# Side-chain requirements of a minibinder against a cupin domain

A phenylalanine at the start of a loop rich in prolines and charged residues was the most distinctive feature of the site examined here. The target, an (S)-ureidoglycine aminohydrolase cupin domain-containing protein, presented this loop and several strands to a helical minibinder of 94 residues.

Target sequence: MSAISVAGQGPTQSERTVDFPRPDRLVKGNPERHTCSLYEHPNMDCGIWQCEVGAWNIVFAPNKQEFFTVIEGHVRIHHKHSNIMIEVGPGEAGIIPPGFEGTFEVVEAVKKYYVNVAV

Starting binder: GKSAEEKILAFIAALRAEMLEAERKGGVSGAFEVISHSSRRAYEFFEKNGFSKEYYKYFFKFLYAFYDRLKDRLSPAQRRVMRRILEDGDVDFQ

Predicted starting complex, target first:
């Protein structure tokens, strides 16, 4: 039996972790990243994520996608092989599709809710 | 002076020693704290010395050995961090 989880009403008894961008993919800064995991499943995980200003290259696996909504701050997502760039600010949401290659840039320290789905 | 490879292997040896001591003092969580911050430390070390990115293979080999040894004792969230570091990325580093 699963319990209903609530995001955005303050801390829960969820596990928090700190990490940093993979060093061979770092583009700008060396931002500290915080993850407060709210739900873990083999095919889906979600939580609250915060990150300092910085940028790093990302490569999504072919079976993975992410929906996220920005609560605070501002991000830019750059395509690897084009001049296409997407900006996401507070109150907006983005989707990173399977197999995406590009650069994730935090322009202002960001807080987002995220859901990763692996199928 | 010492080659890039020799300097990097010495850095890795020091990092391993620190991780093992942290594990002795604080268990798996102590070791994990050292490891979760190690990406930043490796980046700073490489930048300071101007090493080629190809040499990151030694750092990732160390991380993979750590993960392989401890993965069954890590929490689900800790395992996600390790997979983010060891595997290709994501917005949250998956």
């Amino acid at each position: 039996m699963s319990a209903i989880s609530v995001a955005g009403q303050g801390p829960t008894q969820s596990e928090r972790t700190v990490d940093f961008p993979r060093p061979d993919r770092l583009v700008k800064g060396n931002p500290e990243r915080h993850t407060c995991s709210l739900y873990e499943h083999p095919n889906m995980d979600c939580g609250i994520w915060q990150c300092e200003v910085g940028a790093w290259n990302i490569v999504f696996a072919p079976n993975k996608q992410e929906f996220f909504t920005v609560i605070e701050g501002h991000v830019r997502i750059h395509h690897k092989h084009s001049n296409i760039m997407i900006e996401v600010g507070p109150g907006e949401a983005g989707i990173i599709p399977p197999g995406f290659e590009g650069t994730f840039e935090v322009v202002e320290a960001v807080k987002k809710y995220y859901v990763n789905v692996a199928v | 002076g010492k080659s890039a490879e020799e300097k990097i292997l010495a850095f890795i040896a020091a990092l391993r020693a620190e991780m093992l001591e942290a594990e002795r003092k604080g268990g798996v969580s102590g070791a994990f704290e050292v490891i979760s911050h190690s990406s930043r430390r490796a980046y700073e070390f490489f930048e300071k010395n101007g090493f080629s990115k190809e040499y990151y293979k030694y750092f990732f080999k160390f991380l993979y050995a750590f993960y392989d040894r401890l993965k069954d004792r890590l929490s689900p969230a800790q395992r996600r961090v390790m997979r983010r570091i060891l595997e290709d990325g994501d917005v949250d580093f998956q």

All structures and changes in binding were computed, and none was measured in the laboratory. Each step introduced replacements into the parent, the best design up to that point.

1. Applied to the starting binder, His37Tyr was predicted to be highly beneficial for binding. Both rings, on helix 2, lay against target Val18 and Phe20, so the larger tyrosine may have covered this hydrophobic patch better. Binder Asp88 lost its salt bridge to target Arg22. The variant became the parent.

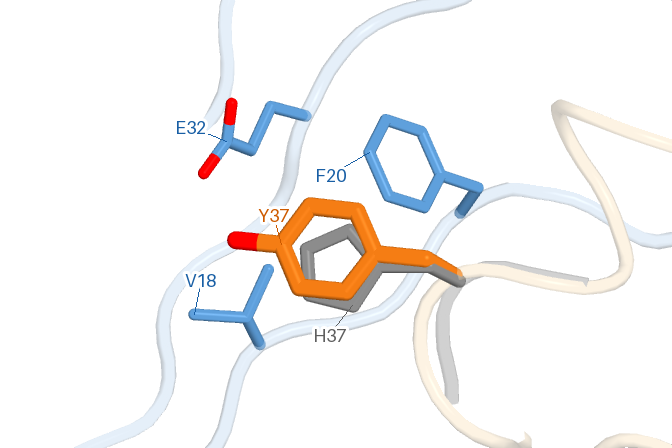
His37Tyr beside target Val18, Phe20 and Glu32, with the old side chain gray, the new one orange and target residues blue. Throughout, dashed lines are the polar contacts of just the one model drawn; the description keeps to bonds found in a majority of the models.

2. The Tyr56Met and Asp90Trp pair was modelled as a strongly affinity-reducing change and was discarded. On helix 3, tyrosine had rested against target Pro23 and Asp24, whereas methionine reached only Pro23. Loop residue 90 lost its marginal contact with target Arg22 and Arg25. Poorer coverage of the target loop was one plausible cause.

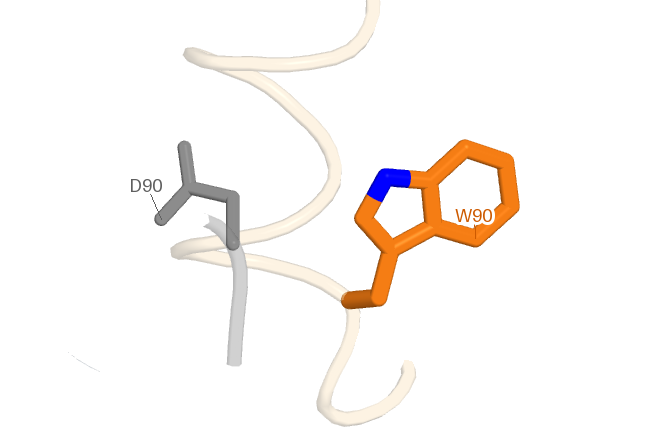
Asp90Trp, with the old binder laid onto the new pose and no target residue near enough to draw.

3. In the variant carrying Asp92Asn and Phe93Ala, the predicted interaction was preserved. Neither loop residue had held a steady contact in the parent. The asparagine grazed target Glu66 and Asn116 and the alanine met target Phe104, without evident benefit, and the parent was retained.

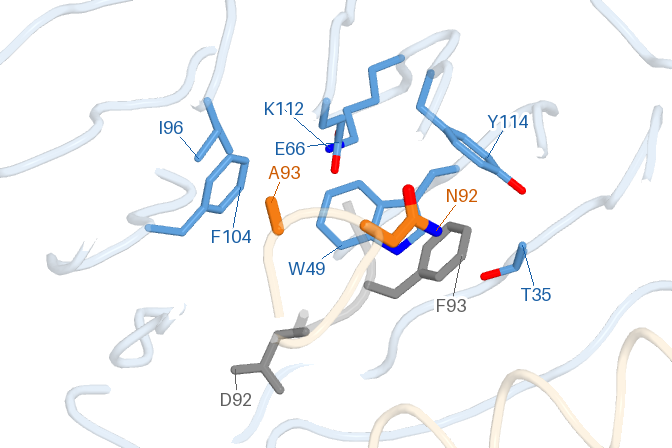
Asp92Asn and Phe93Ala near target Trp49, Glu66 and Phe104, with the old binder laid onto the new pose.

4. Ala77Arg with Asp92Met was expected to lower affinity and was not kept. On helix 4, alanine had sat against target Glu15; arginine instead lay on target Thr17 and formed a salt bridge with Glu40. Binder residue 92 remained disengaged. Further contacts appeared elsewhere, leaving the decline without a clear explanation.

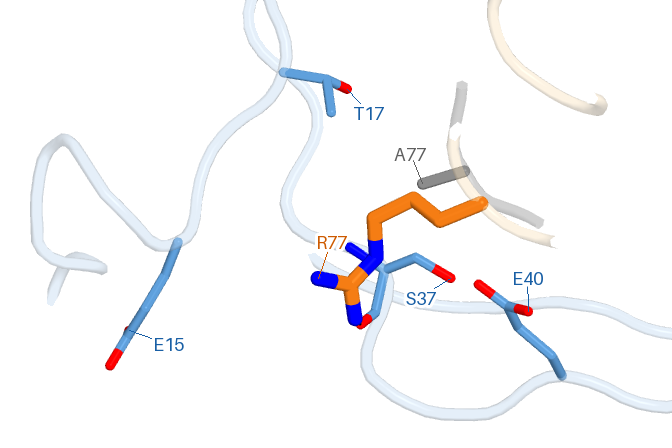
Ala77Arg with target Glu15, Thr17, Ser37 and Glu40.

5. In the model, Phe60Gln with Asp90Tyr appeared to compromise binding severely, and the parent stood. The helix 3 phenylalanine had spanned target Arg22, Pro23 and Asp24, while glutamine offered only a hydrogen bond to Asp24. The new tyrosine reached target Lys64, but this probably could not offset the lost aromatic packing.

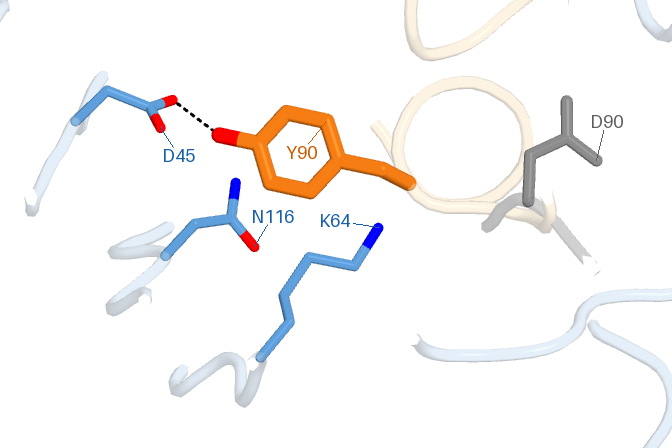
Asp90Tyr near target Asp45, Lys64 and Asn116, with the old binder superposed on the new pose.

6. Phe93Tyr was predicted to be neutral for binding. Unlike the parent's phenylalanine, the tyrosine settled against target Phe60 and Asn116 and hydrogen-bonded to Lys64. Contacts so near the binder's end may have been too peripheral to matter, and the replacement was not adopted.

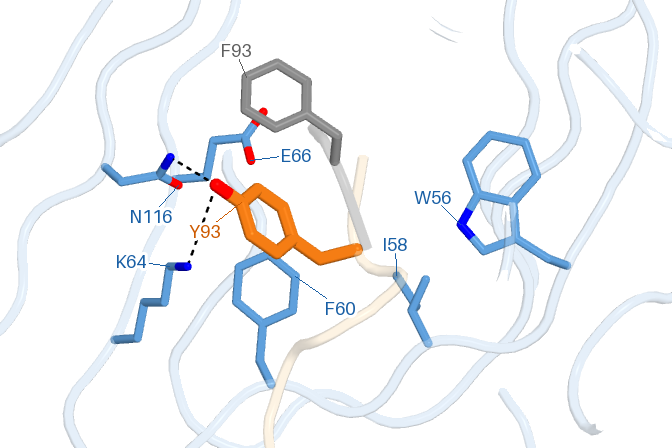
Phe93Tyr near target Phe60, Lys64 and Asn116, with the old binder superposed on the new pose.

7. Phe93Leu was computed to be an affinity-neutral change, leaving the parent in place. Leucine also found target Phe60 and Asn116. With small, aliphatic and aromatic side chains all faring alike, binder position 93 showed no evident preference.

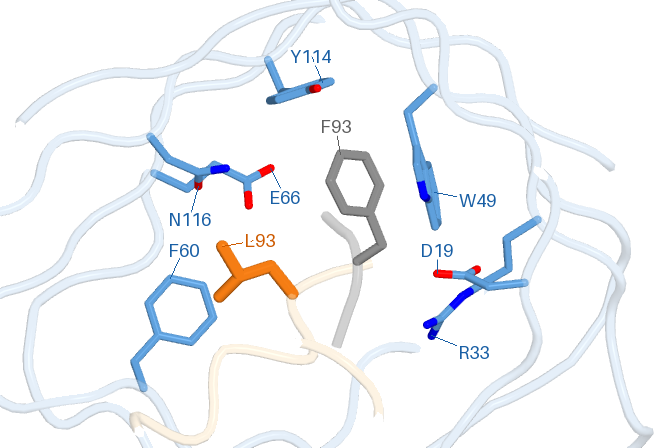
Phe93Leu among target Trp49, Phe60, Tyr114 and Asn116.

8. With Ala77Arg alone, the modelled interaction was greatly weakened, and the variant was dropped. Arginine kept alanine's contact with target Glu15, hydrogen-bonded to its backbone and extended to Thr17. Together with step 4, this suggested that a long, charged residue suited the position poorly, although the contacts did not show why.

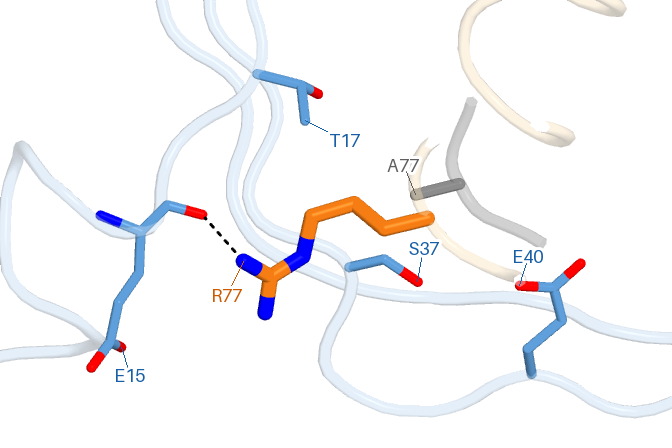
Ala77Arg beside target Glu15, Thr17, Ser37 and Glu40.

9. Ser39Asn with Ile85Asn was expected to raise affinity, and both were carried forward. On helix 2, serine had only skimmed target Phe20, Pro21 and Pro23; asparagine packed against them and hydrogen-bonded to the backbone of Phe20 and Pro21. Binder Ser36 gained a bond to the target Val18 backbone, while binder Phe59 left target Pro23. On helix 4, residue 85 lost its backbone bond to target Arg22. The amide at 39, able to reach the loop's main chain, seemed the likelier contributor, but neither replacement was tested alone.

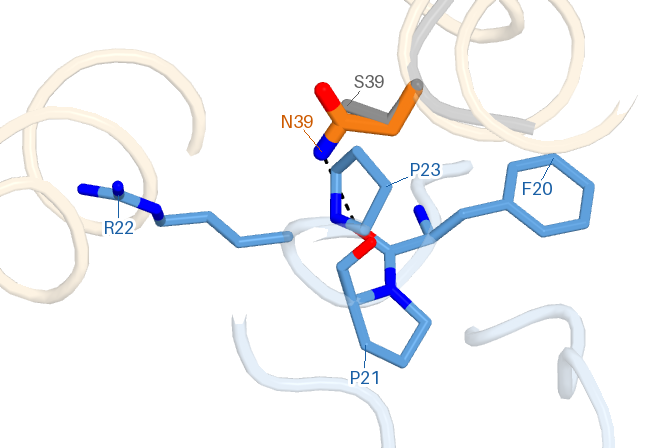
Ser39Asn with target Phe20, Pro21, Arg22 and Pro23.

10. By computation, Asp90Asn appeared to be neutral and was not retained. The uncharged amide exchanged glancing contacts with target Arg22 and Arg25 for packing against Lys64. The negative charge at this loop position therefore seemed dispensable.

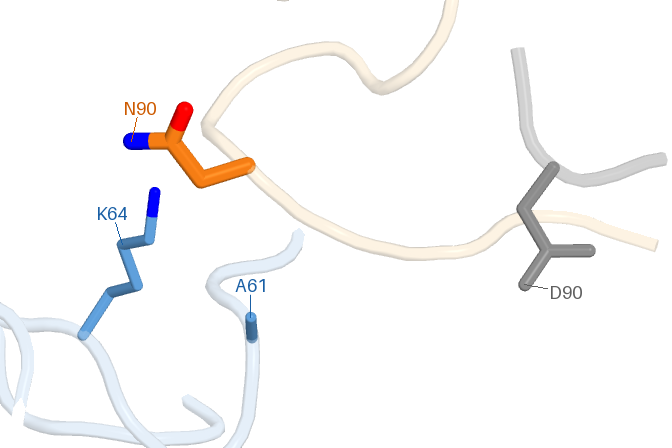
Asp90Asn near target Ala61 and Lys64, with the old binder laid onto the new pose.

11. Applied together, Asn39Leu and Asp88Glu were predicted to be highly detrimental to binding and were rejected. Leucine, similar in size to asparagine but nonpolar, touched only target Phe20 and lost the bonds to the loop backbone. On helix 4, residue 88 kept its backbone bond to target Arg25 but no longer lay against Arg22. The result was consistent with a need for the amide at 39, though the glutamate may have shared the blame.

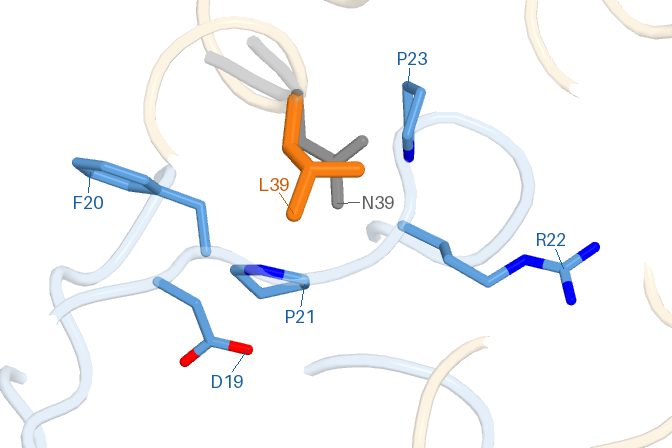
Asn39Leu beside the target segment from Asp19 to Pro23.

12. The Lys53Val and Tyr56Arg variant was modelled as sharply affinity-reducing and was set aside. Residue 53, on helix 3, stayed at the fringe of target Asp24. Arginine traded the tyrosine's packing on target Pro23 and Asp24 for a bond to the Pro23 backbone, and binder Asn39 lost its bond to target Pro21. As in step 2, removing the ring may have been costly, since aromatic faces pack well against proline.

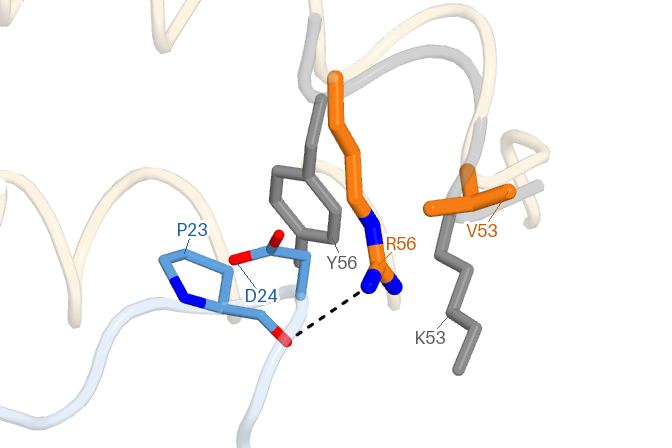
Tyr56Arg and Lys53Val with target Pro23 and Asp24.

13. In the Lys57Arg and Gln78Lys variant, the computed interaction was maintained, and the parent was unchanged. Residue 57, on helix 3, made no lasting contact in either form. On helix 4, the new lysine lay more closely on target Thr17 than glutamine had, while neighbouring binder residues both gained and lost contacts.

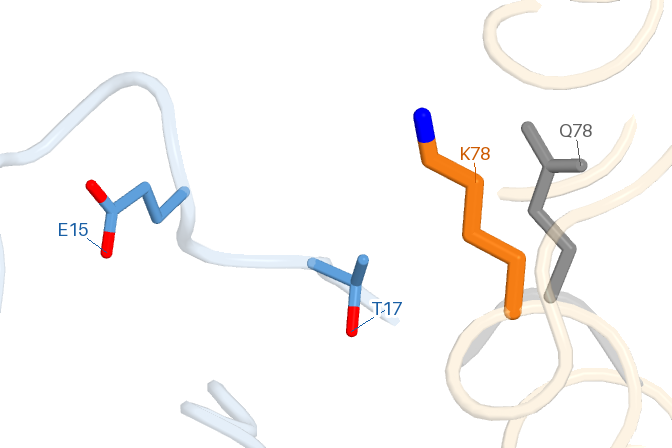
Gln78Lys with target Glu15 and Thr17.

14. Phe59Tyr with Arg80Thr was expected to raise affinity, and this variant became the parent. The helix 3 tyrosine just brushed target Pro23, which phenylalanine no longer reached. On helix 4, threonine gave up arginine's salt bridges to target Glu40 and Asp45 and nestled against Thr35. Binder Arg79 now paired with target Glu40, and binder Phe32 and Ser36 packed against target Thr17 and Val18, respectively. The shorter side chain may have let the binder seat better, although the two effects were not separated.

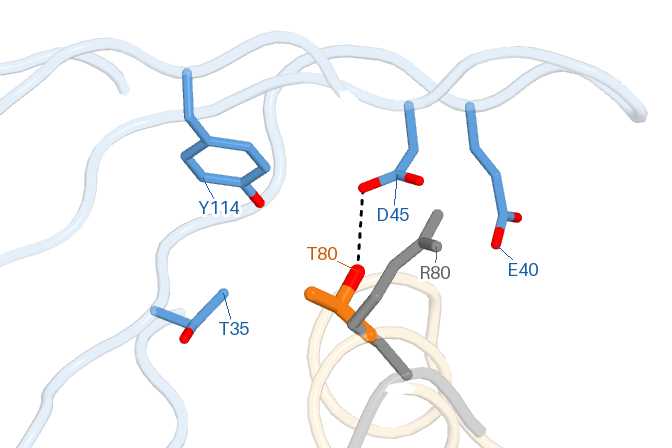
Arg80Thr among target Thr35, Glu40, Asp45 and Tyr114.

15. In the prediction, Glu87Leu appeared to be neutral and was not taken forward. The helix 4 glutamate had only grazed target Val59, Ala61 and Lys64, and leucine made no stable contact, so there was probably little to lose.

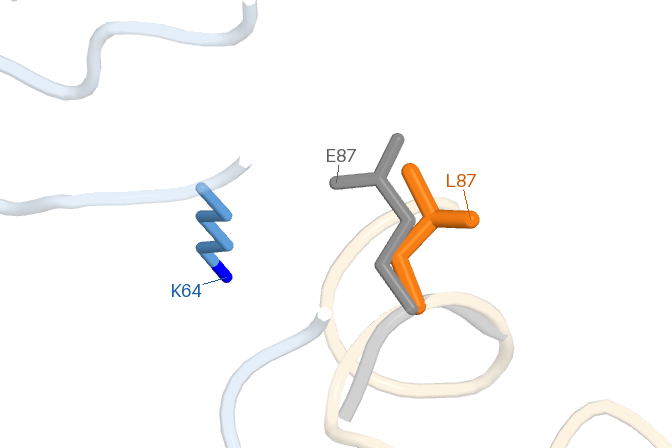
Glu87Leu with target Lys64.

16. Tyr64Gln and Asp90Ala were together predicted to be neutral for binding, and the parent remained. Neither the helix 3 position nor the loop position engaged the target before or after. Tolerance of alanine and asparagine at 90 pointed to binder positions 56 and 60 as the causes in steps 2 and 5, without excluding a penalty for bulky rings at 90.

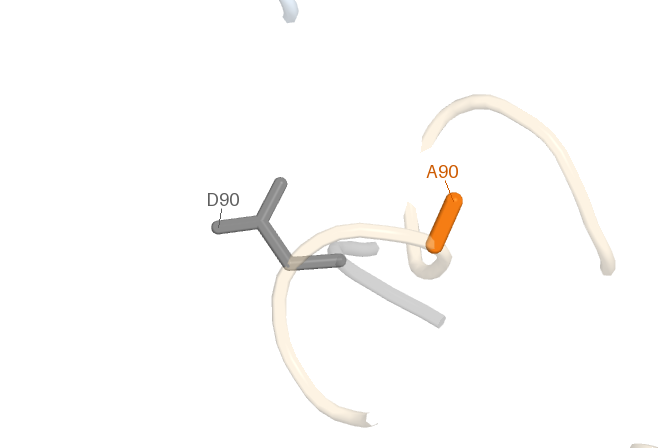
Asp90Ala, with no target residue near enough to draw.

17. The Arg40Ile and Gly89Phe pair was computed to be strongly affinity-reducing and was discarded. On helix 2, isoleucine still met target Phe20, as arginine had, and loop residue 89 remained marginal. However, binder Ser36, Asn39 and Phe60 lost their packing on target Val18, Pro21 and Pro23, respectively. Either a β-branched residue in the helix or the loss of a flexible glycine could have shifted the fit.

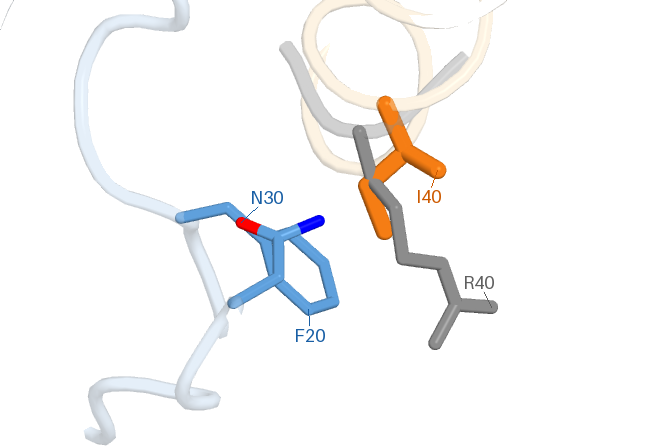
Arg40Ile with target Phe20 and Asn30.

18. In the Tyr43Ala and Thr80Arg variant, the predicted interaction was weakened, so neither was kept. On helix 2, alanine scarcely reached target Pro23 and Leu26, which tyrosine had covered. The restored arginine left target Thr35 for a hydrogen bond to Ser37 and a salt bridge with Glu40, while binder Pro76 and Arg79 lost their hold on that glutamate. Both replacements could have contributed.

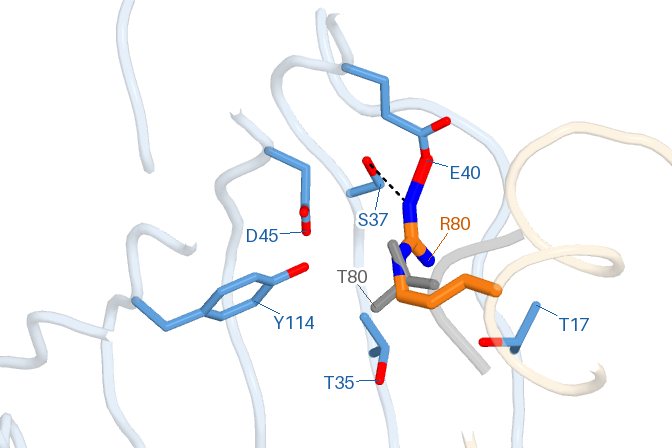
Thr80Arg among target Thr35, Ser37, Glu40 and Asp45.

The best design overall arose in step 14 and carried His37Tyr, Ser39Asn, Phe59Tyr, Arg80Thr and Ile85Asn. Its interface was modelled with confidence, and its predicted binding was far better than that of the starting binder.

Final binder: GKSAEEKILAFIAALRAEMLEAERKGGVSGAFEVISYSNRRAYEFFEKNGFSKEYYKYYFKFLYAFYDRLKDRLSPAQRTVMRRNLEDGDVDFQ

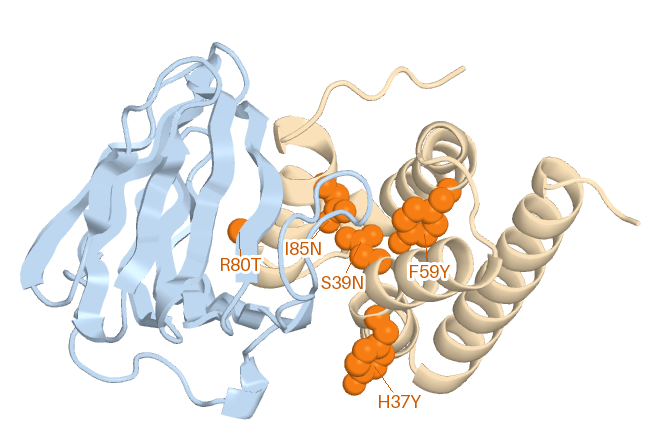
The final complex, with the target pale blue, the binder pale orange and side chains that differ from the start as orange spheres.

Taken together, the predictions favored a binder that surrounded the target loop from Phe20 to Leu26 with aromatic side chains: Tyr37 against target Phe20, and Tyr43, Tyr56 and Phe60 around target Pro23. They also favored an asparagine at binder position 39, bonded to the loop backbone. Along the target's strands, the preferred design had small residues at binder positions 77 and 80 against target Thr35, leaving binder Arg79 to pair with target Glu40 and binder Arg83 with target Glu40 and Asp45. Of these preferences, only those at 37 and 77 rested on single replacements.

The predictions disfavored arginine at binder position 77, along with variants that removed the rings at 43, 56 or 60, made 39 nonpolar, or combined isoleucine at 40 with phenylalanine at 89. Replacements at binder positions 87, 90, 92 and 93 offered no predicted gain, and an added salt bridge or hydrogen bond was not in itself a sign of a better design.